Engineer: What surface does this antibody Fv cover? The target is a NifU family protein from Bacillota: MEDRIRKVLEEKINPILASHYGGAELVGVEDNIVKVRFTGACGSCPSAQLTLEDIVKSVLQEEISEIEDVILDTSVSQDLLDMARKILNKEEKIQ

The starting design is: VH: EVQLVESGGGLVQPGGSLRLSCAASGFTFSKYSMHWVRQAPGKGLEWVARIYTGDGSTRYADSVKGRFTISADTSKNTAYLQMNSLRAEDTAVYYCAKGRPGPDNNILSVWGQGTLVTVSS VL: DIQMTQSPSSLSASVGDRVTITCRASQDLSYDILNRLAWYQQKPGKAPKLLIYWASTLKSGVPSRFSGSGSGTDFTLTISSLQPEDFATYYCQQTLEAPYTFGQGTKVEIK

Predicted complex (target, then binder):
Amino acid sequence: MEDRIRKVLEEKINPILASHYGGAELVGVEDNIVKVRFTGACGSCPSAQLTLEDIVKSVLQEEISEIEDVILDTSVSQDLLDMARKILNKEEKIQ
Amino acid sequence: EVQLVESGGGLVQPGGSLRLSCAASGFTFSKYSMHWVRQAPGKGLEWVARIYTGDGSTRYADSVKGRFTISADTSKNTAYLQMNSLRAEDTAVYYCAKGRPGPDNNILSVWGQGTLVTVSS
Amino acid sequence: DIQMTQSPSSLSASVGDRVTITCRASQDLSYDILNRLAWYQQKPGKAPKLLIYWASTLKSGVPSRFSGSGSGTDFTLTISSLQPEDFATYYCQQTLEAPYTFGQGTKVEIK
Repeated sequence: MEDRIRKVLEEKINPILASHYGGAELVGVEDNIVKVRFTGACGSCPSAQLTLEDIVKSVLQEEISEIEDVILDTSVSQDLLDMARKILNKEEKIQ
Repeated sequence: EVQLVESGGGLVQPGGSLRLSCAASGFTFSKYSMHWVRQAPGKGLEWVARIYTGDGSTRYADSVKGRFTISADTSKNTAYLQMNSLRAEDTAVYYCAKGRPGPDNNILSVWGQGTLVTVSS
Repeated sequence: DIQMTQSPSSLSASVGDRVTITCRASQDLSYDILNRLAWYQQKPGKAPKLLIYWASTLKSGVPSRFSGSGSGTDFTLTISSLQPEDFATYYCQQTLEAPYTFGQGTKVEIK
């Protein structure tokens, strides 16, 4: 499965993403769930990520019907996430 | 396998009404758009209407607004086109088509074989 | 409404020829990184069949001799080596905004 996914990424998906100075690479497959990472400019634009996810998921599932889902791998370390949560104080108390 | 089967076409007089059906199978009906596209004899394709089956929102070509109503019944996996106040220029083969999954649901990935509507005195 | 103009309206070609068909939109079709244009093939008495979407993405199962190019307002469908089964009428469609208009069609005939 992984070789088929890499082929679809290079032949169909990355040509679309390259016009926006980016790409997608396979991180791994577990239980027919595909994890990908966006590279270049595609990895640094949060507002576009929903459209990019929809592109990748729809094309992969069309080519490889066994794929149940496609998820993003984020590269942010757990230490950075923990620090951001402390700074932002995200838990609000309901009064 | 995704399949779309239209029915309900036929001969009708001007001013009459007809209801087309599009029976769908092989996909989760509630997640996609459904479209009607028509083709007059010897002419090109004309987009007519679409419905997003998830939220029921609709759009129509100006040539049919106020006369045609697109609808869907998710329990039957069926889309409909109610055509009222029919005119001779509505004579065409009517295709139903399924939109592709997002980000653009208006790309028509699967088509039925069409049903002929003839509006003639 | 967005008008879609195809050129030529018809052409004659031989098996093995390279065929190009153009489609021009009255407005820029780019939106959210995608060109909102699709190409369809239709044979007589048959329903249309999707060939290409997002201007250049080949639908699964479509032969690789078909390709699409262009952006913004000007788009091209190319058949690199025409086969007997490719004699048909081809339509472009904009998918940006309703009404999702088609071009008038290009008939490709055997010479």

Analyst: It covers a helical face where hydrophobic side chains lie among charged and polar ones. Binder residues carry VH or VL, unprefixed residues are the target's, and numbering is sequential along each chain. All structures and effects come from comparing computed models, not from measurement.

Engineer: What does VL D32Q/W54Y/S60H do?

Analyst: VL Asp32 hydrogen-bonds to Thr51, VL Trp54 rests against Ile16, Ile55 and Val59, and VL Ser60 touches Glu62. Predicted binding is far weaker, and the variant cannot be placed reliably. A smaller ring may cover the hydrophobic patch poorly, but no replacement is isolated.

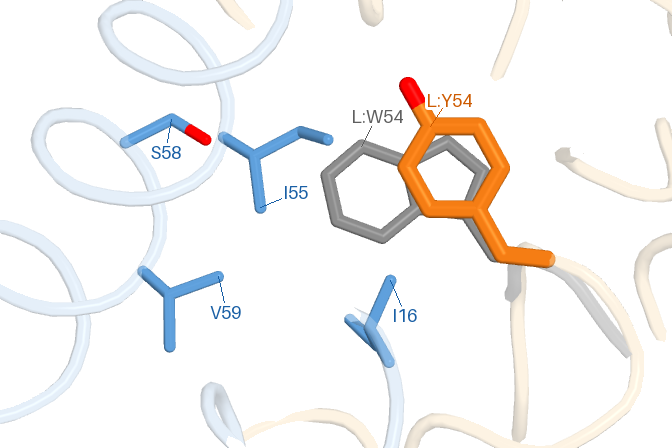
VL W54Y is overlaid on the earlier pose near Ile16, Ile55, Ser58 and Val59, with the old side chain gray, the new orange and target residues blue. These views use one predicted model apiece and draw its polar contacts as dashes; the discussion ignores those that don't recur across predictions.

Engineer: And VH R100M/P101L with VL S30Y?

Analyst: In CDR-H3, VH Arg100 hydrogen-bonds to Ser58 and forms a salt bridge with Glu62, while VH Pro101 grazes Ser58. VL Ser30 has no stable contact. The modelled interface improves, making this the incumbent. In a shifted pose, VH Met100 lies against Glu62, and VH Leu101 touches Ser58 and Gln61, with a backbone hydrogen bond to Ser58. Glu62 trades VL Tyr53 and VL Ser60 for a salt bridge with VH Lys98 and a hydrogen bond with VH Ser109. This rearrangement may explain the gain.

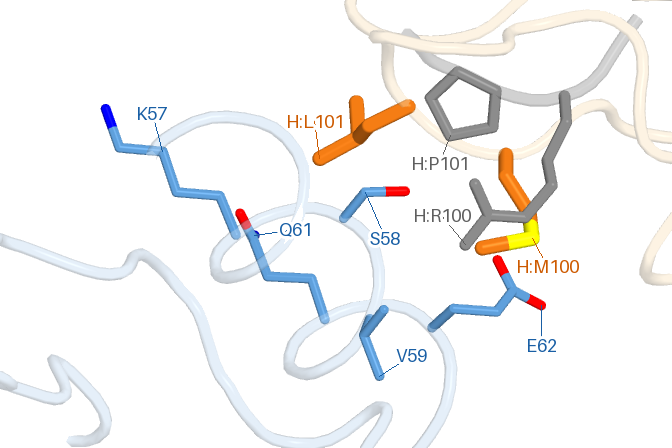
VH R100M/P101L is shown with Lys57, Ser58, Val59, Gln61 and Glu62.

Engineer: What about VH L101D with VL L58F/S60N?

Analyst: VH Leu101, VL Leu58 and VL Ser60 have backbone hydrogen bonds with Ser58, Lys12 and Glu63, respectively. Computed binding goes down sharply, with no trustworthy pose. Adding a carboxylate near an acidic helix could be costly, though either VL replacement may contribute.

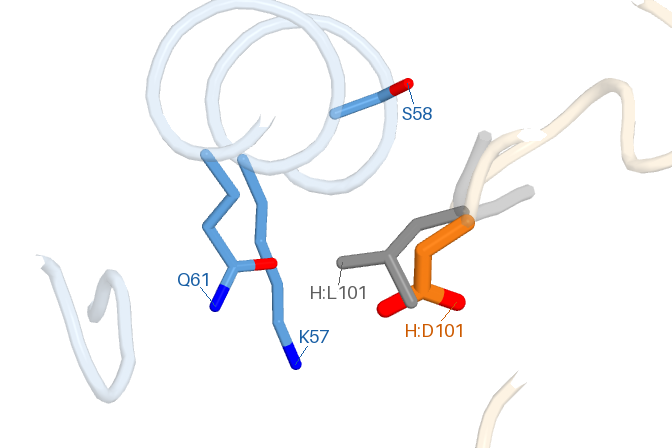
VH L101D is shown with Lys57, Ser58 and Gln61.

Engineer: How does VH T28N/L101Y/P103V fare?

Analyst: VH Thr28 has no lasting contact, VH Leu101 meets Ser58 and Gln61, and VH Pro103 sits against Asp54 and Ile55. Predicted affinity is lower. The pose moves: VH Tyr101 reaches Lys57 and adds hydrogen bonds to Gln61 and Glu62, while VH Val103 gains a backbone bond to Ser58 but leaves Ile55. The extra bonds may not repay the loss of proline's rigidity and hydrophobic contact.

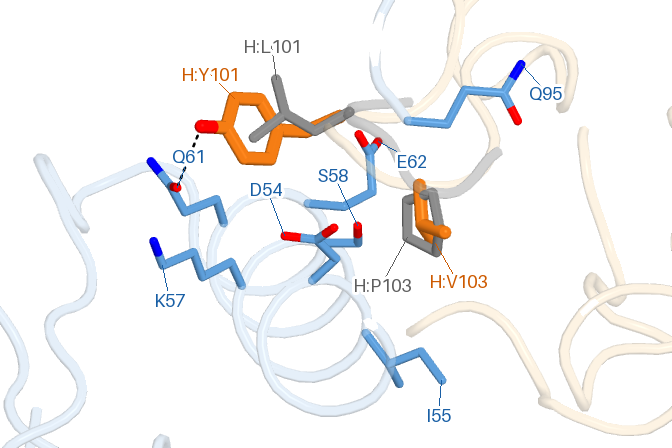
VH L101Y/P103V is shown near Asp54, Ile55, Lys57, Ser58, Gln61 and Glu62, with the old binder overlaid on the new pose.

Engineer: What happens with VH G102L?

Analyst: VH Gly102 only brushes Asp54 and Ser58. Predicted binding is stronger, and the incumbent takes this replacement. VH Leu102 leans on Asp54, and VL Ile33 gains contact with Leu52. Leucine probably supplies contact surface that glycine lacks.

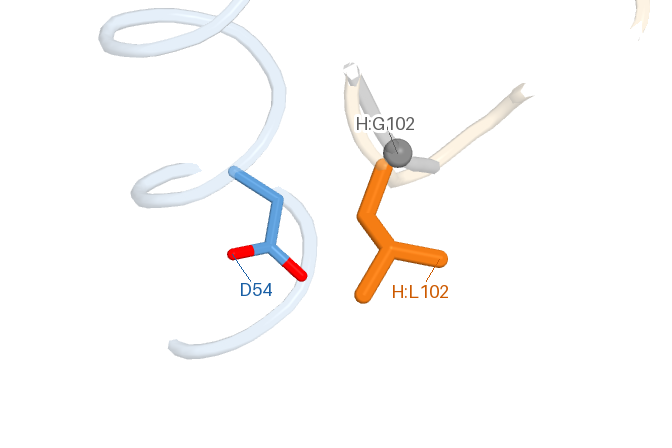
VH G102L is shown beside Asp54.

Engineer: And VL T57I?

Analyst: VL Thr57, in CDR-L2, touches Lys12. The replacement is predicted to be neutral, so the incumbent stays. Isoleucine keeps Lys12 and also reaches Ile16, apparently too small a gain to matter.

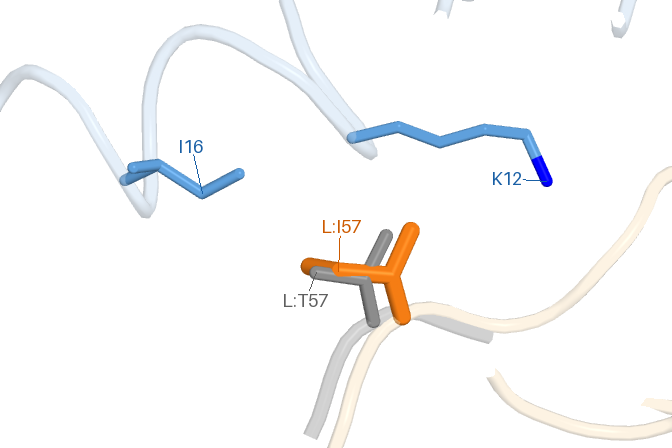
VL T57I is shown with Lys12 and Ile16.

Engineer: What does VH N105R do?

Analyst: VH Asn105, in CDR-H3, has no persistent target contact. Computed binding goes up, and the arginine joins the incumbent. It has no persistent partner either, so contacts do not explain the gain. Longer-range attraction to the acidic target is one possibility.

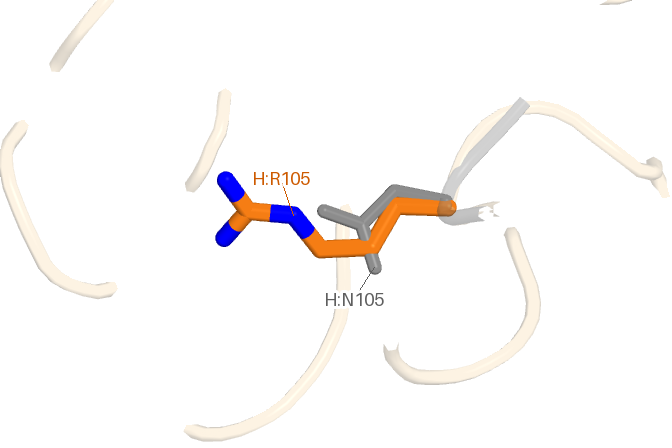
VH N105R is shown with no target residue near enough to draw.

Engineer: How about VL L96R?

Analyst: VL Leu96, in CDR-L3, does not steadily engage the target. Predicted affinity is essentially unchanged, and leucine stays. The arginine touches Lys93, bringing like charges together, while VL Lys59 gains contact with Glu62. Added contact and repulsion may cancel.

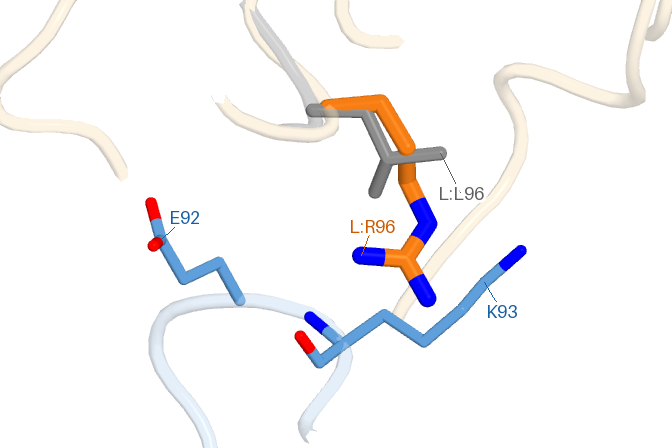
VL L96R is shown near Glu92 and Lys93, with the old binder overlaid on the new pose.

Engineer: And the trial of VL K59R?

Analyst: VL Lys59 forms a salt bridge with Glu63. Computed binding holds about level, so the incumbent stands. Arginine bridges to Glu62 instead and hydrogen-bonds to its backbone, seemingly an even exchange of acidic partners.

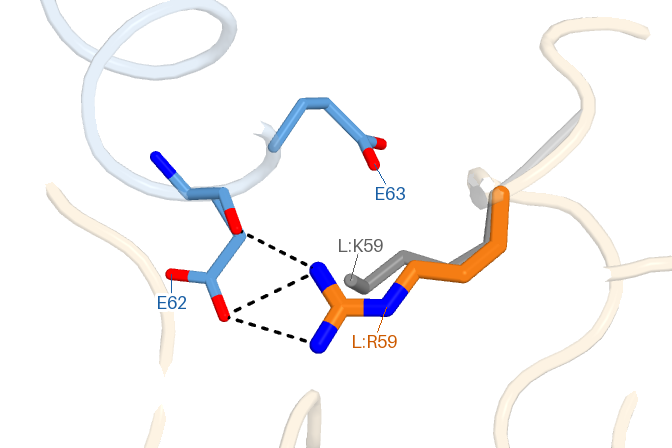
VL K59R is shown near Glu62 and Glu63, with the old binder overlaid on the new pose.

Engineer: What comes of VH G99R/L101F/S109N?

Analyst: VH Gly99 has no regular partner, VH Leu101 meets Ser58 and Gln61, and VH Ser109 hydrogen-bonds to Glu62. The modelled interface deteriorates greatly. In a shifted pose, VH Arg99 skims Gln95, VH Phe101 lies across Ser58, Val59 and Glu62, and VH Asn109 disengages. Glu62 also loses VH Lys98 and VH Met100, which likely outweighs a new salt bridge between VL Asp32 and Lys93.

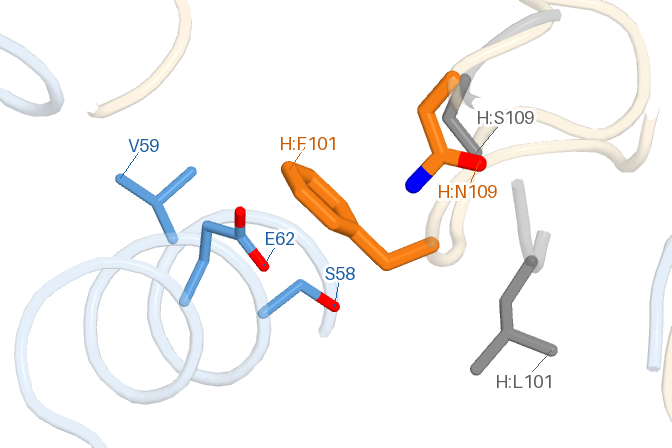
VH L101F/S109N is shown near Ser58, Val59 and Glu62, with the old binder overlaid on the new pose.

Engineer: And VH L101I/L102Q with VL S60E?

Analyst: VH Leu101 touches Ser58 and Gln61, VH Leu102 touches Asp54, and VL Ser60 hydrogen-bonds to Glu63. Predicted binding is weaker. VH Ile101 keeps Ser58 but loses Gln61, and VH Gln102 still meets Asp54. VL Glu60 retains the backbone bond to Glu63 but puts a negative charge beside it. Repulsion and reduced packing are both plausible causes.

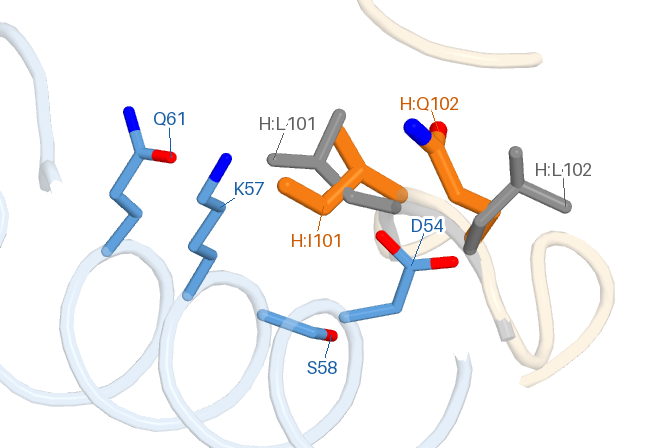
VH L101I/L102Q is shown with Asp54, Lys57, Ser58 and Gln61.

Engineer: What about VH L102F with VL I33G/K59R?

Analyst: VH Leu102 contacts Asp54, VL Ile33 nestles against His20, Thr51 and Leu52, and VL Lys59 pairs with Glu63. Predicted affinity is much lower, and the pose is too uncertain to read. Since VL K59R alone is neutral, suspicion falls on the missing isoleucine side chain or the bulkier phenylalanine.

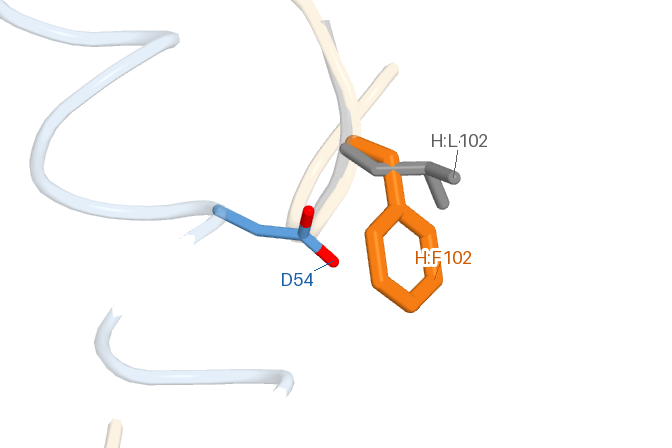
VH L102F is overlaid on the earlier pose beside Asp54.

Engineer: How does VH S109R with VL D32G/Y53H fare?

Analyst: VH Ser109 hydrogen-bonds to Glu62 and VL Asp32 to Thr51. VL Tyr53, in the framework, touches Val59 and bonds to Glu63. The combination is predicted to be strongly deleterious. No dependable pose emerges, so disruption of these polar contacts is only a possible cause.

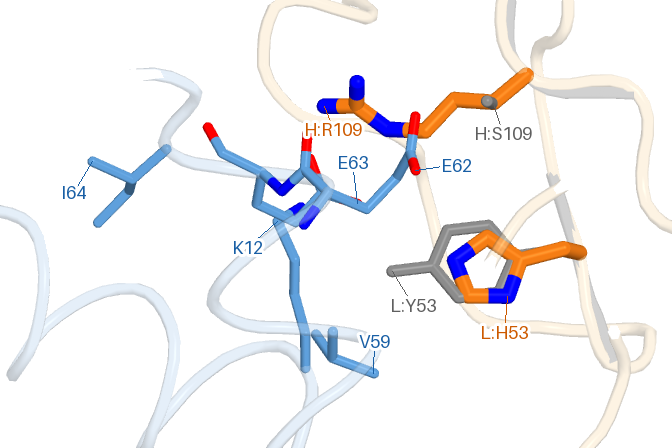
VH S109R and VL Y53H are overlaid on the earlier pose near Lys12, Val59, Glu62, Glu63 and Ile64.

Engineer: And VH L101H with VL I33T/K59H?

Analyst: VH Leu101 meets Ser58 and Gln61, VL Ile33 covers His20, Thr51 and Leu52, and VL Lys59 bridges to Glu63. Computed binding goes down steeply. VH His101 exchanges Gln61 for Lys57, VL Thr33 keeps only His20, and VL His59 makes no salt bridge. VL Tyr53 also loses its bond to Glu63. Hydrophobic and polar losses probably add up.

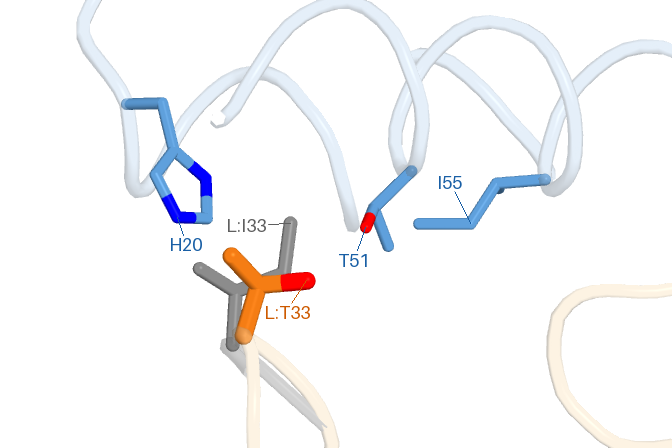
VL I33T is shown near His20, Thr51 and Ile55, with the old binder overlaid on the new pose.

Engineer: What does VH S109H do?

Analyst: VH Ser109 sits against Glu62 and hydrogen-bonds to it. Predicted binding is far weaker. Histidine still bonds to Glu62, but VH Lys98 and VH Met100 lose that residue, and VH Leu101 loses its backbone bond to Ser58. The larger side chain probably crowds an arrangement that serine fits.

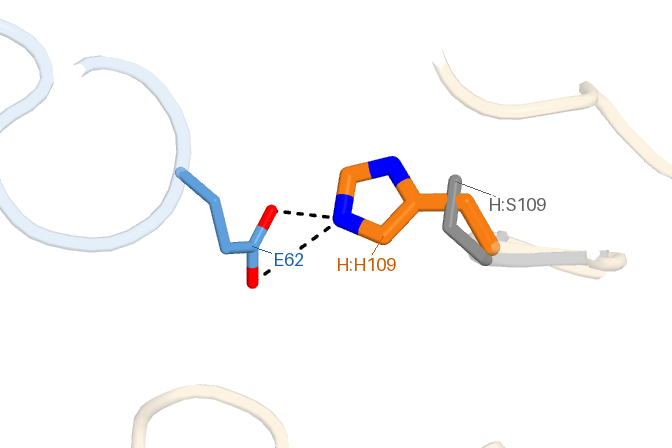
VH S109H is shown beside Glu62, with the old binder overlaid on the new pose.

Engineer: And VL L34N?

Analyst: VL Leu34, in CDR-L1, rests on Ile55. The modelled interface deteriorates severely. Asparagine holds no stable contact, and VH Pro103 loses Thr51, VL Ile33 loses Leu52 and VL Tyr53 loses Val59. Leucine seems both to cover Ile55 and to support the surrounding packing, a role poorly suited to a polar amide.

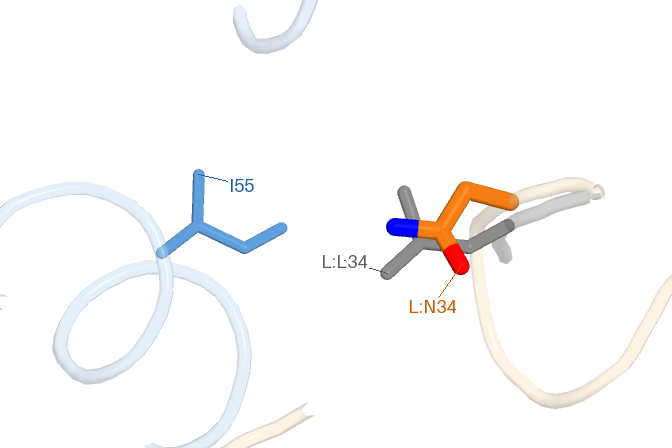
VL L34N is shown beside Ile55, with the old binder overlaid on the new pose.

Engineer: Which design is best overall?

Analyst: The incumbent, carrying VH R100M/P101L/G102L/N105R and VL S30Y, has much higher predicted affinity than the start and a confidently modelled interface. Its sequence is: VH: EVQLVESGGGLVQPGGSLRLSCAASGFTFSKYSMHWVRQAPGKGLEWVARIYTGDGSTRYADSVKGRFTISADTSKNTAYLQMNSLRAEDTAVYYCAKGMLLPDRNILSVWGQGTLVTVSS VL: DIQMTQSPSSLSASVGDRVTITCRASQDLYYDILNRLAWYQQKPGKAPKLLIYWASTLKSGVPSRFSGSGSGTDFTLTISSLQPEDFATYYCQQTLEAPYTFGQGTKVEIK

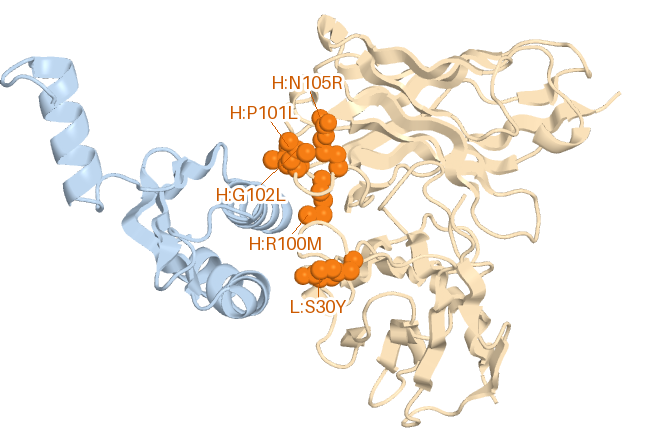
The final complex shows the target in pale blue, the binder in pale orange and side chains that differ from the start as orange spheres.

Engineer: What does this target want from a binder?

Analyst: The predictions favor hydrophobic cover over Ile16, Leu52, Ile55 and Val59, supplied by VL Ile33, VL Leu34, VL Tyr53, VL Trp54 and VH Pro103. Of these, only VL Leu34 is tested alone. Along Asp54, Ser58 and Gln61, they favor leucines at VH 101 and VH 102, with cleaner evidence for the latter.

They also favor positive charges and hydrogen-bond donors at the glutamates: VH Lys98 and a small VH Ser109 for Glu62, with VH Met100 alongside, and VL Tyr53, VL Lys59 and VL Ser60 for Glu63. VL Asp32 bonds to Thr51. Arginine is tolerated at VL 59 and favored at VH 105, despite having no stable contact at the latter.

They argue against bulk at VH 109 and a polar residue at VL 34 and, less certainly, against shrinking VL Ile33 or placing acids at VH 101 or VL 60. New contacts appear to be worth little when they displace the hydrophobic packing or the network around Glu62.